# Reshaping an antibody interface with metallo-beta-lactamase domain-containing protein 1

The target was metallo-beta-lactamase domain-containing protein 1.

Target sequence: MAEVKVLIEGVHEEKGNKKLKASSTITLIKSDKNIIVDTGSFSDGQKIIDALAKDYLKPEDIDIVVLTHLHIDHTRNTNIFSNAVLYVKHSNSGAKWNISDTTVEAAEFDNLQIAKDVKTILTPGHFPFHISVVVNTQKGVVVIAGDAISKKDALGNIPRFQWNNEEYLRSQKKILDIADYIIPGHGKMFKVEK

Starting antibody Fv, numbered sequentially along each chain: VH: QVQLVQSGAEVKKPGASVKVSCKASGYTSTNSADHWVRQAPGQGLEWMGEILGDGGKTNYNEKFKSRVTMTRDTSTSTVYMELSSLRSEDTAVYYCARYDYDTYSELWGQGTTVTVSS VL: DIQMTQSPSSLSASVGDRVTITCRASQGIYGFLAWYQQKPGKAPKLLIYSASNLQTGVPSRFSGSGSGTDFTFTISSLQPEDIATYYCQQSLKPPYTFGQGTKLEIK

This is the structural model for those sequences.
């Protein structure tokens, strides 16, 4: 069974007119591979290193990095994972990038098994090329939503700019249909009420 | 400007089938979702089902699942709803509705009256 | 199936009055709720989606609030053209059920 842990709880705080503090939630998955989902904002690098050390891991021990989408506050520390393959959907097709030598191959992320008990799903709406990660754990299915669900209060609510509002709500319903727990784009894990 | 135009009124006998069409005029998108809602005389709205743009997947209300079929003809920008084994309680106005992903607007057809009588 | 219960089933109010209609879901639906207006002989018209978001072109006297199971629709100052039946609809899980409707009349 895979294990899932929020390494760093993300933030999304309005600081007055025209100012926003934003950093993604950063999640570790342990299965037959070590996986990071999203890499936070500019100042999170040392925090990630310190959090991994509590699990007896170094950035070099990470096999896969998944970016849910390409907004700046989710992507800024990807380069510290020097031995990882980066999984990202940056166009109508996805890509797997070997970080160490910058080689790339095409990939399709619709229900792609990436490790034991871990797969990707397409969750467009917030961003046109958005993916989420589905993890089978001992306590149930955990979905790492990215900004398809930025926080618990975003469920069924469109309070901010989305690429496509219908796709956004449809992706949320897709996630709710399968998840027992959700790790949002900017917050703590929460349980899905049934 | 996109409009949804439905086929005309139908009178049917019990046991027959009816097929209602819903055609988008103007710009059409293959990336849309269409759903059907009916309203019996003097009654409220009843959701019947949907056909999704992505792959044409359907979700039907279980009440109708054995008797309803929804299909799409992308070459004519037309969605169809067929209801079989008609009963007198199927007498209703049948509406189609479409989500337009480009404008984030919901479009409704004018409704199609189906009367089931012996 | 998720059941949607509207209250009241009908009401009469005067022009200028504040009108409130409630909708209760049989289970939590987060914010996946819409409000529709239907005038006699016409197709339904979407007024509010995602519980509180006004559809483009809908007058600001219409509003919605709530999340979870309890939702409220409000007309801040009733106008003669608001005579209609109003429906809530949940959009979380198929079948996307409607409430029974609330018939609004002017005194």
């Amino acid at each position: 069974m895979a294990e899932v842990k929020v390494l760093i709880e993300g933030v999304h705080e309005e600081k007055g007119n025209k100012k926003l503090k934003a950093s993604s939630t950063i999640t570790l998955i342990k299965s037959d591979k070590n996986i990071i989902v999203d890499t936070g904002s500019f100042s999170d690098g040392q925090k990630i290193i310190d959090a991994l050390a509590k699990d007896y891991l170094k950035p070099e021990d990470i096999d896969i990095v998944v970016l849910t989408h390409l907004h700046i506050d989710h992507t800024r520390n990807t380069n510290i994972f020097s031995n990882a393959v980066l999984y990202v959907k940056h166009s109508n097709s996805g890509a797997k990038w070997n970080i160490s030598d910058t080689t790339v191959e095409a990939a399709e992320f619709d229900n792609l098994q990436i490790a034991k008990d871990v797969k990707t799903i397409l969750t467009p709406g917030h961003f046109p090329f958005h993916i989420s990660v589905v993890v089978n754990t001992q306590k149930g299915v955990v979905v790492i939503a990215g900004d398809a669900i930025s926080k618990k209060d975003a469920l069924g609510n469109i309070p901010r700019f989305q690429w496509n509002n219908e796709e956004y709500l449809r992706s949320q319903k897709k996630i709710l249909d399968i998840a027992d727990y959700i790790i949002p784009g900017h917050g703590k894990m929460f349980k899905v009420e049934k | 400007q996109v409009q949804l135009v439905q086929s005309g009124a139908e009178v049917k006998k019990p046991g027959a089938s009816v097929k209602v069409s819903c055609k988008a005029s103007g710009y059409t998108s293959t990336n849309s979702a269409d759903h059907w809602v009916r309203q019996a005389p003097g009654q409220g709205l009843e959701w019947m089902g949907e056909i999704l743009g992505d792959g044409g997947k359907t979700n039907y209300n279980e009440k109708f699942k054995s008797r309803v079929t929804m299909t799409r003809d992308t070459s004519t920008s037309t969605v169809y709803m067929e209801l079989s084994s008609l009963r007198s309680e199927d007498t209703a106005v049948y509406y189609c509705a479409r989500y337009d992903y480009d404008t984030y607007s919901e479009l409704w057809g004018q409704g199609t009256t189906v009367t089931v009588s012996s | 199936d998720i059941q949607m219960t509207q209250s009241p089933s009908s009401l009469s109010a005067s022009v200028g009055d504040r009108v409130t209609i409630t909708c209760r879901a049989s289970q939590g639906i987060y914010g996946f709720l819409a409000w529709y207006q239907q005038k006699p002989g016409k197709a339904p018209k979407l007024l509010i989606y995602s519980a509180s978001n006004l559809q483009t072109g809908v007058p600001s006297r219409f509003s919605g609030s709530g999340s979870g199971t309890d939702f409220t629709f409000t007309i801040s100052s009733l106008q003669p053209e608001d005579i209609a039946t109003y429906y809530c609809q949940q959009s979380l899980k198929p079948p996307y059920t409607f409430g029974q409707g609330t018939k609004l009349e002017i005194k």

All structures and binding effects described here were predicted by computer rather than measured.

## The light-chain loops and their neighbours

The first variant carried light-chain Y96→R in CDR-L3, where the tyrosine only grazed target K173. Basically, the mutation pushed predicted binding far downward. The complex could not be modelled reliably, but placing a positive arginine beside a positive lysine may have caused repulsion.

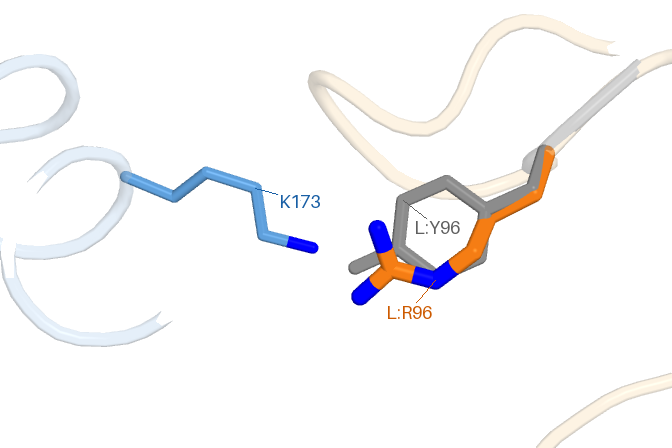
Light-chain Y96→R near target K173, with the old side chain in gray, the new one in orange and the target in blue. Here and below, any dashes link polar atoms that lie close in one sampled model; a bond that most other predictions lack is treated as absent in the text.

Next came heavy-chain Y104→L / light-chain Y30→R. Y104, in CDR-H3, rested against target N165 and E166, while Y30, in CDR-L1, lay on target L155 and L176 and hydrogen-bonded to the backbone of E193. The pair was expected to weaken the complex greatly. No dependable binding arrangement emerged. Arginine seemed a poor partner for two leucines, though either mutation could have been responsible.

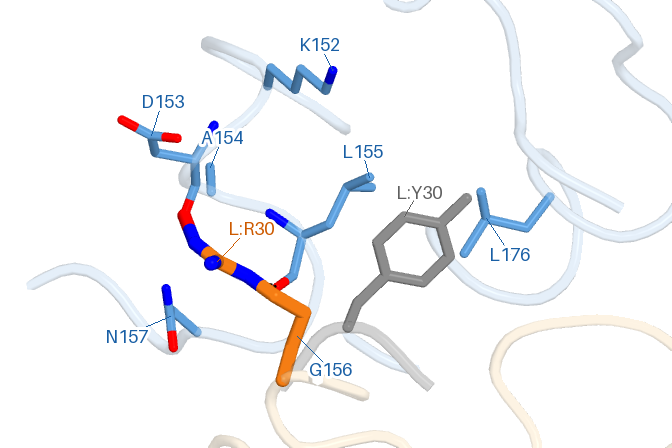
Light-chain Y30→R, with target residues including L155, G156 and L176.

Light-chain L92→S changed a CDR-L3 leucine that made only glancing contact with target K173 and L176. Predicted binding deteriorated sharply versus the working design, and the serine's contacts could not be established. Such light contact did not explain so large a loss; perhaps the leucine sheltered the interface edge or supported nearby loops.

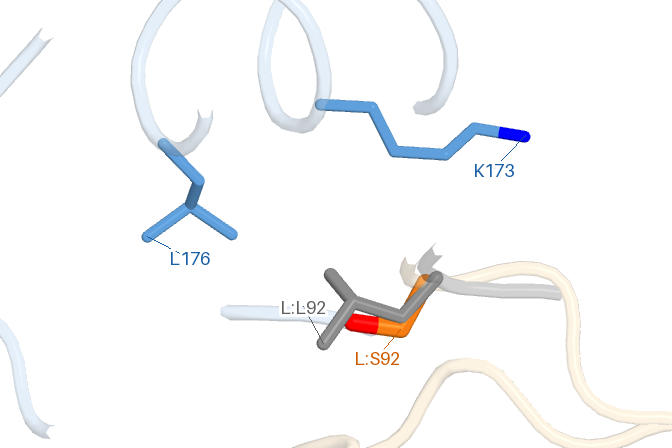
Light-chain L92→S beside target K173 and L176.

Light-chain L92→D replaced the same leucine, at the fringe of target K173 and L176, with a negative charge. This drove computed binding steeply down. The docking was too uncertain to show any salt bridge to the lysine. Together, serine and aspartate suggested that the position needed bulk or nonpolar character.

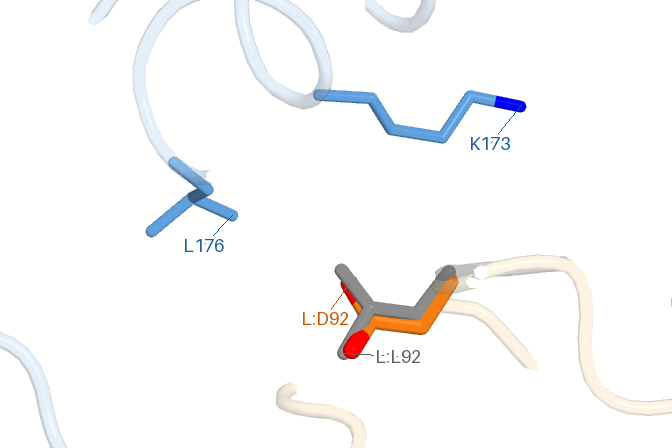
Light-chain L92→D overlaid on the working design's pose, with target K173 and L176.

The next variant combined light-chain Y49→S / S91→P. The framework residue Y49 leaned on target I158, and the backbone of S91, in CDR-L3, hydrogen-bonded to target K173. These mutations were expected to leave the complex much weaker. With no trustworthy structure, the cause stayed open: serine may have uncovered I158, proline may have bent the loop away from K173, or both.

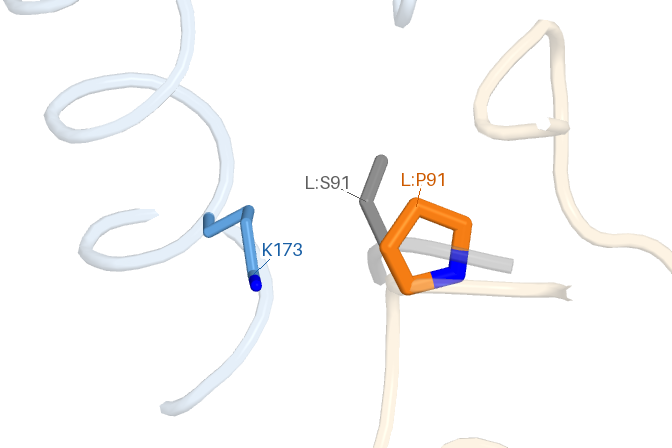
Light-chain S91→P beside target K173.

Light-chain Y30→L removed the ring that lay on target L155 and L176, along with the hydroxyl that reached the E193 backbone. Modelled binding fell far below that of the working design, and the antibody could not be placed with confidence. Hydrophobicity alone was apparently insufficient here, and the reach and flat face of tyrosine may have mattered.

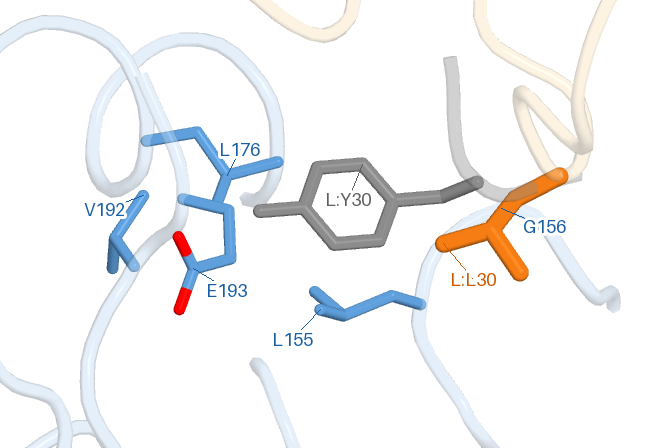
Light-chain Y30→L among target L155, G156, L176, V192 and E193.

Light-chain Y30→L / Y96→W paired that mutation, beside target L155, L176 and E193, with a larger ring where Y96 brushed target K173. The combination pushed predicted binding a long way down. New contacts were again uncertain. Since Y30→L had already fared badly alone, this showed only that tryptophan did not rescue it, and the starting antibody remained the working design.

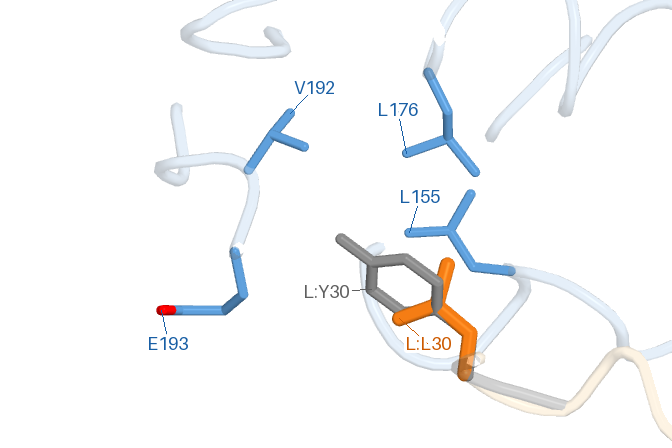
Light-chain Y30→L overlaid on the working design's pose, with target L155, L176, V192 and E193.

## CDR-H3 at the start of the target helix

Heavy-chain Y104→Q exchanged the ring resting on target N165 and E166 for a slimmer, flexible amide. The mutation was expected to strengthen the complex greatly, and it entered the working design.

The glutamine settled against target N164 and hydrogen-bonded to the backbone of N165, where a loop entered a helix. Backbone groups at the start of a helix often lack partners, so an amide plausibly suited this spot. Leucine, tried earlier in a pair, could offer no such side-chain bond. The predicted gain came despite the loss of hydrogen bonds from heavy-chain Y101 to target R170 and from light-chain Y30 to target E193, hinting that Y30 mattered mainly for its ring.

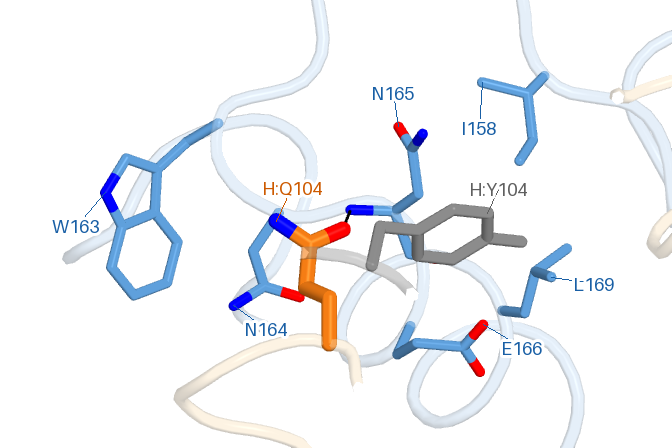
Heavy-chain Y104→Q, with target residues including N164, N165 and E166.

## The light chain along the helix and adjoining loop

Light-chain F32→Y added a hydroxyl to a CDR-L1 ring nestled among target G156, L169, K173 and L176. Predicted binding deteriorated versus the working design. The tyrosine gained a hydrogen bond to target Q172 and contact with L155, but no longer pressed against L169. The ring had probably shifted to accommodate its hydroxyl, giving up nonpolar packing worth more than the new bond.

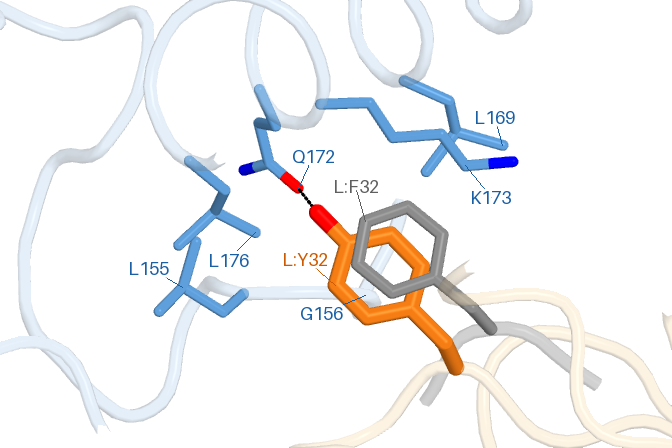
Light-chain F32→Y among target L155, G156, L169, Q172, K173 and L176.

Light-chain F32→M / Y49→I replaced that same phenylalanine and the tyrosine on target I158, which in this working design also hydrogen-bonded to target N165. Basically, the pair sent computed binding far downward. No reliable pose was found. Both replacements were hydrophobic, so the loss of aromatic shape was a possible cause, although their effects could not be separated.

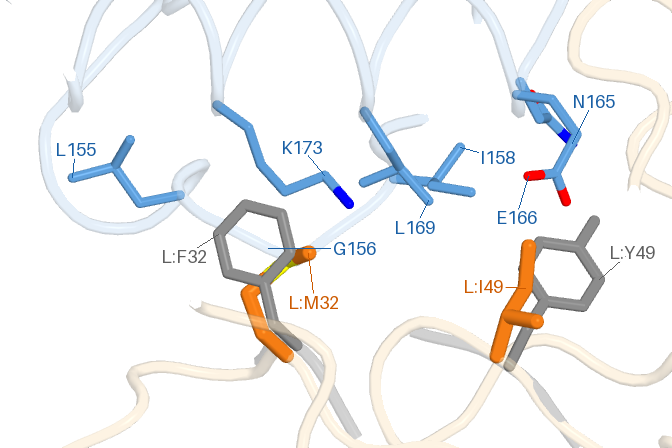
Light-chain F32→M / Y49→I overlaid on the working design's pose, with target residues including G156, I158, N165, L169 and K173.

Light-chain N53→R lengthened a CDR-L2 side chain that just skimmed target I158. It was expected to leave the strength of the complex about unchanged, and it was not carried forward. Arginine lay against I158 and hydrogen-bonded to the backbone of target P159. The cost of immobilizing a long, well-hydrated side chain may have cancelled those gains.

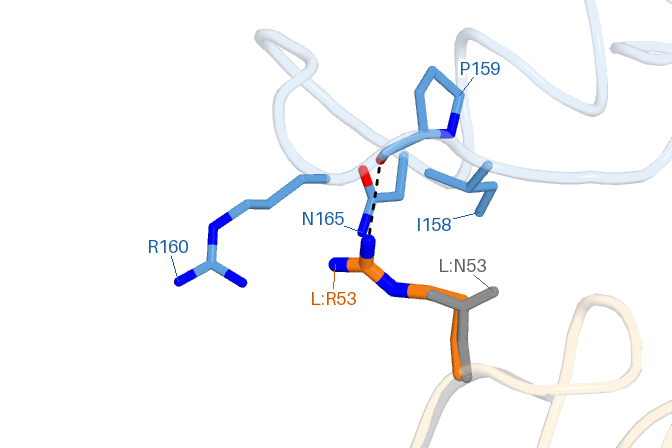
Light-chain N53→R near target I158, P159, R160 and N165.

Light-chain F32→T put a small, branched residue in place of the ring contacting target G156, L169, K173 and L176. Modelled binding worsened severely against the working design, with no clear placement of the antibody. Threonine was probably too short and polar to cover this patch, consistent with a need for phenylalanine's particular fit.

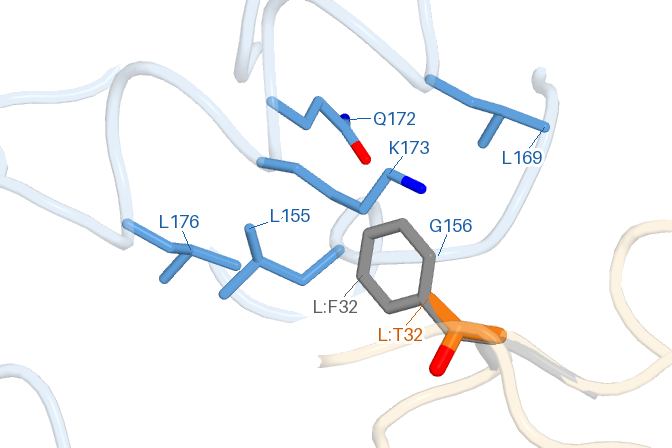
Light-chain F32→T overlaid on the working design's pose, with target residues including G156, L169, K173 and L176.

## The heavy-chain rim

Heavy-chain N31→Q / S105→T altered residues in CDR-H1 and CDR-H3, respectively, neither of which touched the target consistently. Together they pushed predicted binding upward, and both joined Y104→Q in the working design. Neither new residue made lasting target contact either, so direct contacts did not explain the gain. An effect on loop shape was possible, but neither mutation could be credited alone.

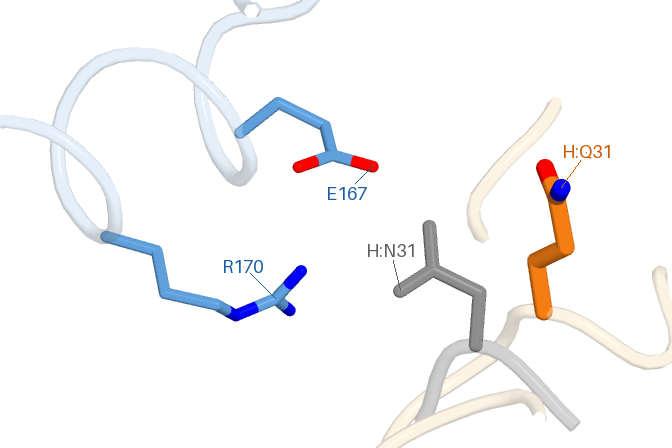
Heavy-chain N31→Q, with target E167 and R170.

Heavy-chain D102→N removed the charge from a CDR-H3 residue that had no persistent contact with the target. The mutation was expected to weaken the complex and was not kept. Asparagine did not engage the target either, but its neighbours changed. Heavy-chain Y101 lost its backbone hydrogen bond to target N164 and its packing against E167, while heavy-chain Q104 lost its bond to the target N165 backbone. The aspartate had probably helped hold the loop in position.

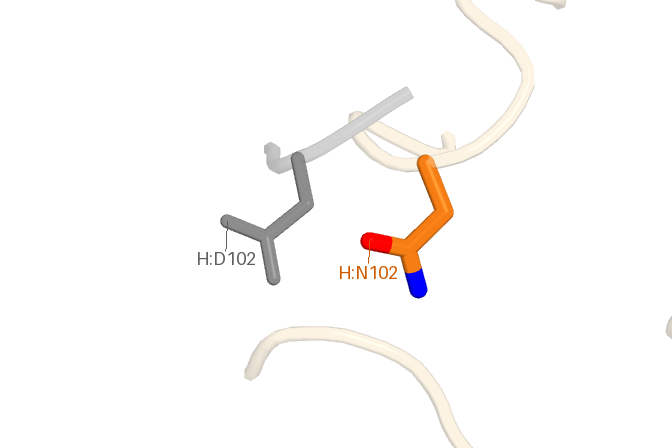
Heavy-chain D102→N, with the earlier binder overlaid on the new pose and no target residue close enough to draw.

## The whole interface

The best design carried heavy-chain N31→Q / Y104→Q / S105→T with an unchanged light chain, and it was predicted to bind far better than the starting antibody.

Final design: VH: QVQLVQSGAEVKKPGASVKVSCKASGYTSTQSADHWVRQAPGQGLEWMGEILGDGGKTNYNEKFKSRVTMTRDTSTSTVYMELSSLRSEDTAVYYCARYDYDTQTELWGQGTTVTVSS VL: DIQMTQSPSSLSASVGDRVTITCRASQGIYGFLAWYQQKPGKAPKLLIYSASNLQTGVPSRFSGSGSGTDFTFTISSLQPEDIATYYCQQSLKPPYTFGQGTKLEIK

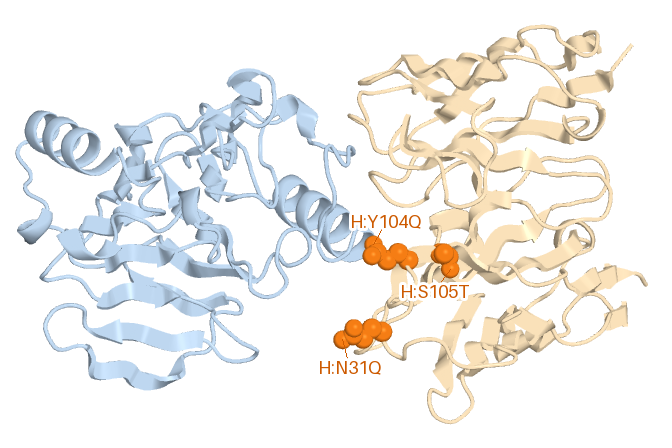
The whole final complex, with the target in pale blue, the binder in pale orange and the side chains from heavy-chain N31→Q / Y104→Q / S105→T as orange spheres.

In this confidently modelled interface, the predictions favored light-chain aromatics over the target's nonpolar residues: Y30 on L155 and L176, F32 against G156, L169, K173 and L176, and probably Y49 on I158, though Y49 was never changed alone. Hydrogen bonds surrounded that packing. Light-chain G31 and S50 reached the target backbone at L155 and G156, while light-chain Y96 and the S91 backbone held target K173.

Around the polar start of the helix, the predictions favored glutamine at heavy-chain 104, bonded to the target N165 backbone. Beside it, heavy-chain Y99 rested on target E166, and heavy-chain Y101 packed against and hydrogen-bonded to target N164 and E167. They also favored several residues with little or no direct contact: light-chain L92, heavy-chain D102, and the heavy-chain Q31 and T105 pair.

The predictions argued against giving up the rings at light-chain 30 and 32, adding a hydroxyl at light-chain 32, putting a small polar residue at light-chain 92, placing a positive charge at light-chain 96 beside target K173, or neutralizing heavy-chain D102.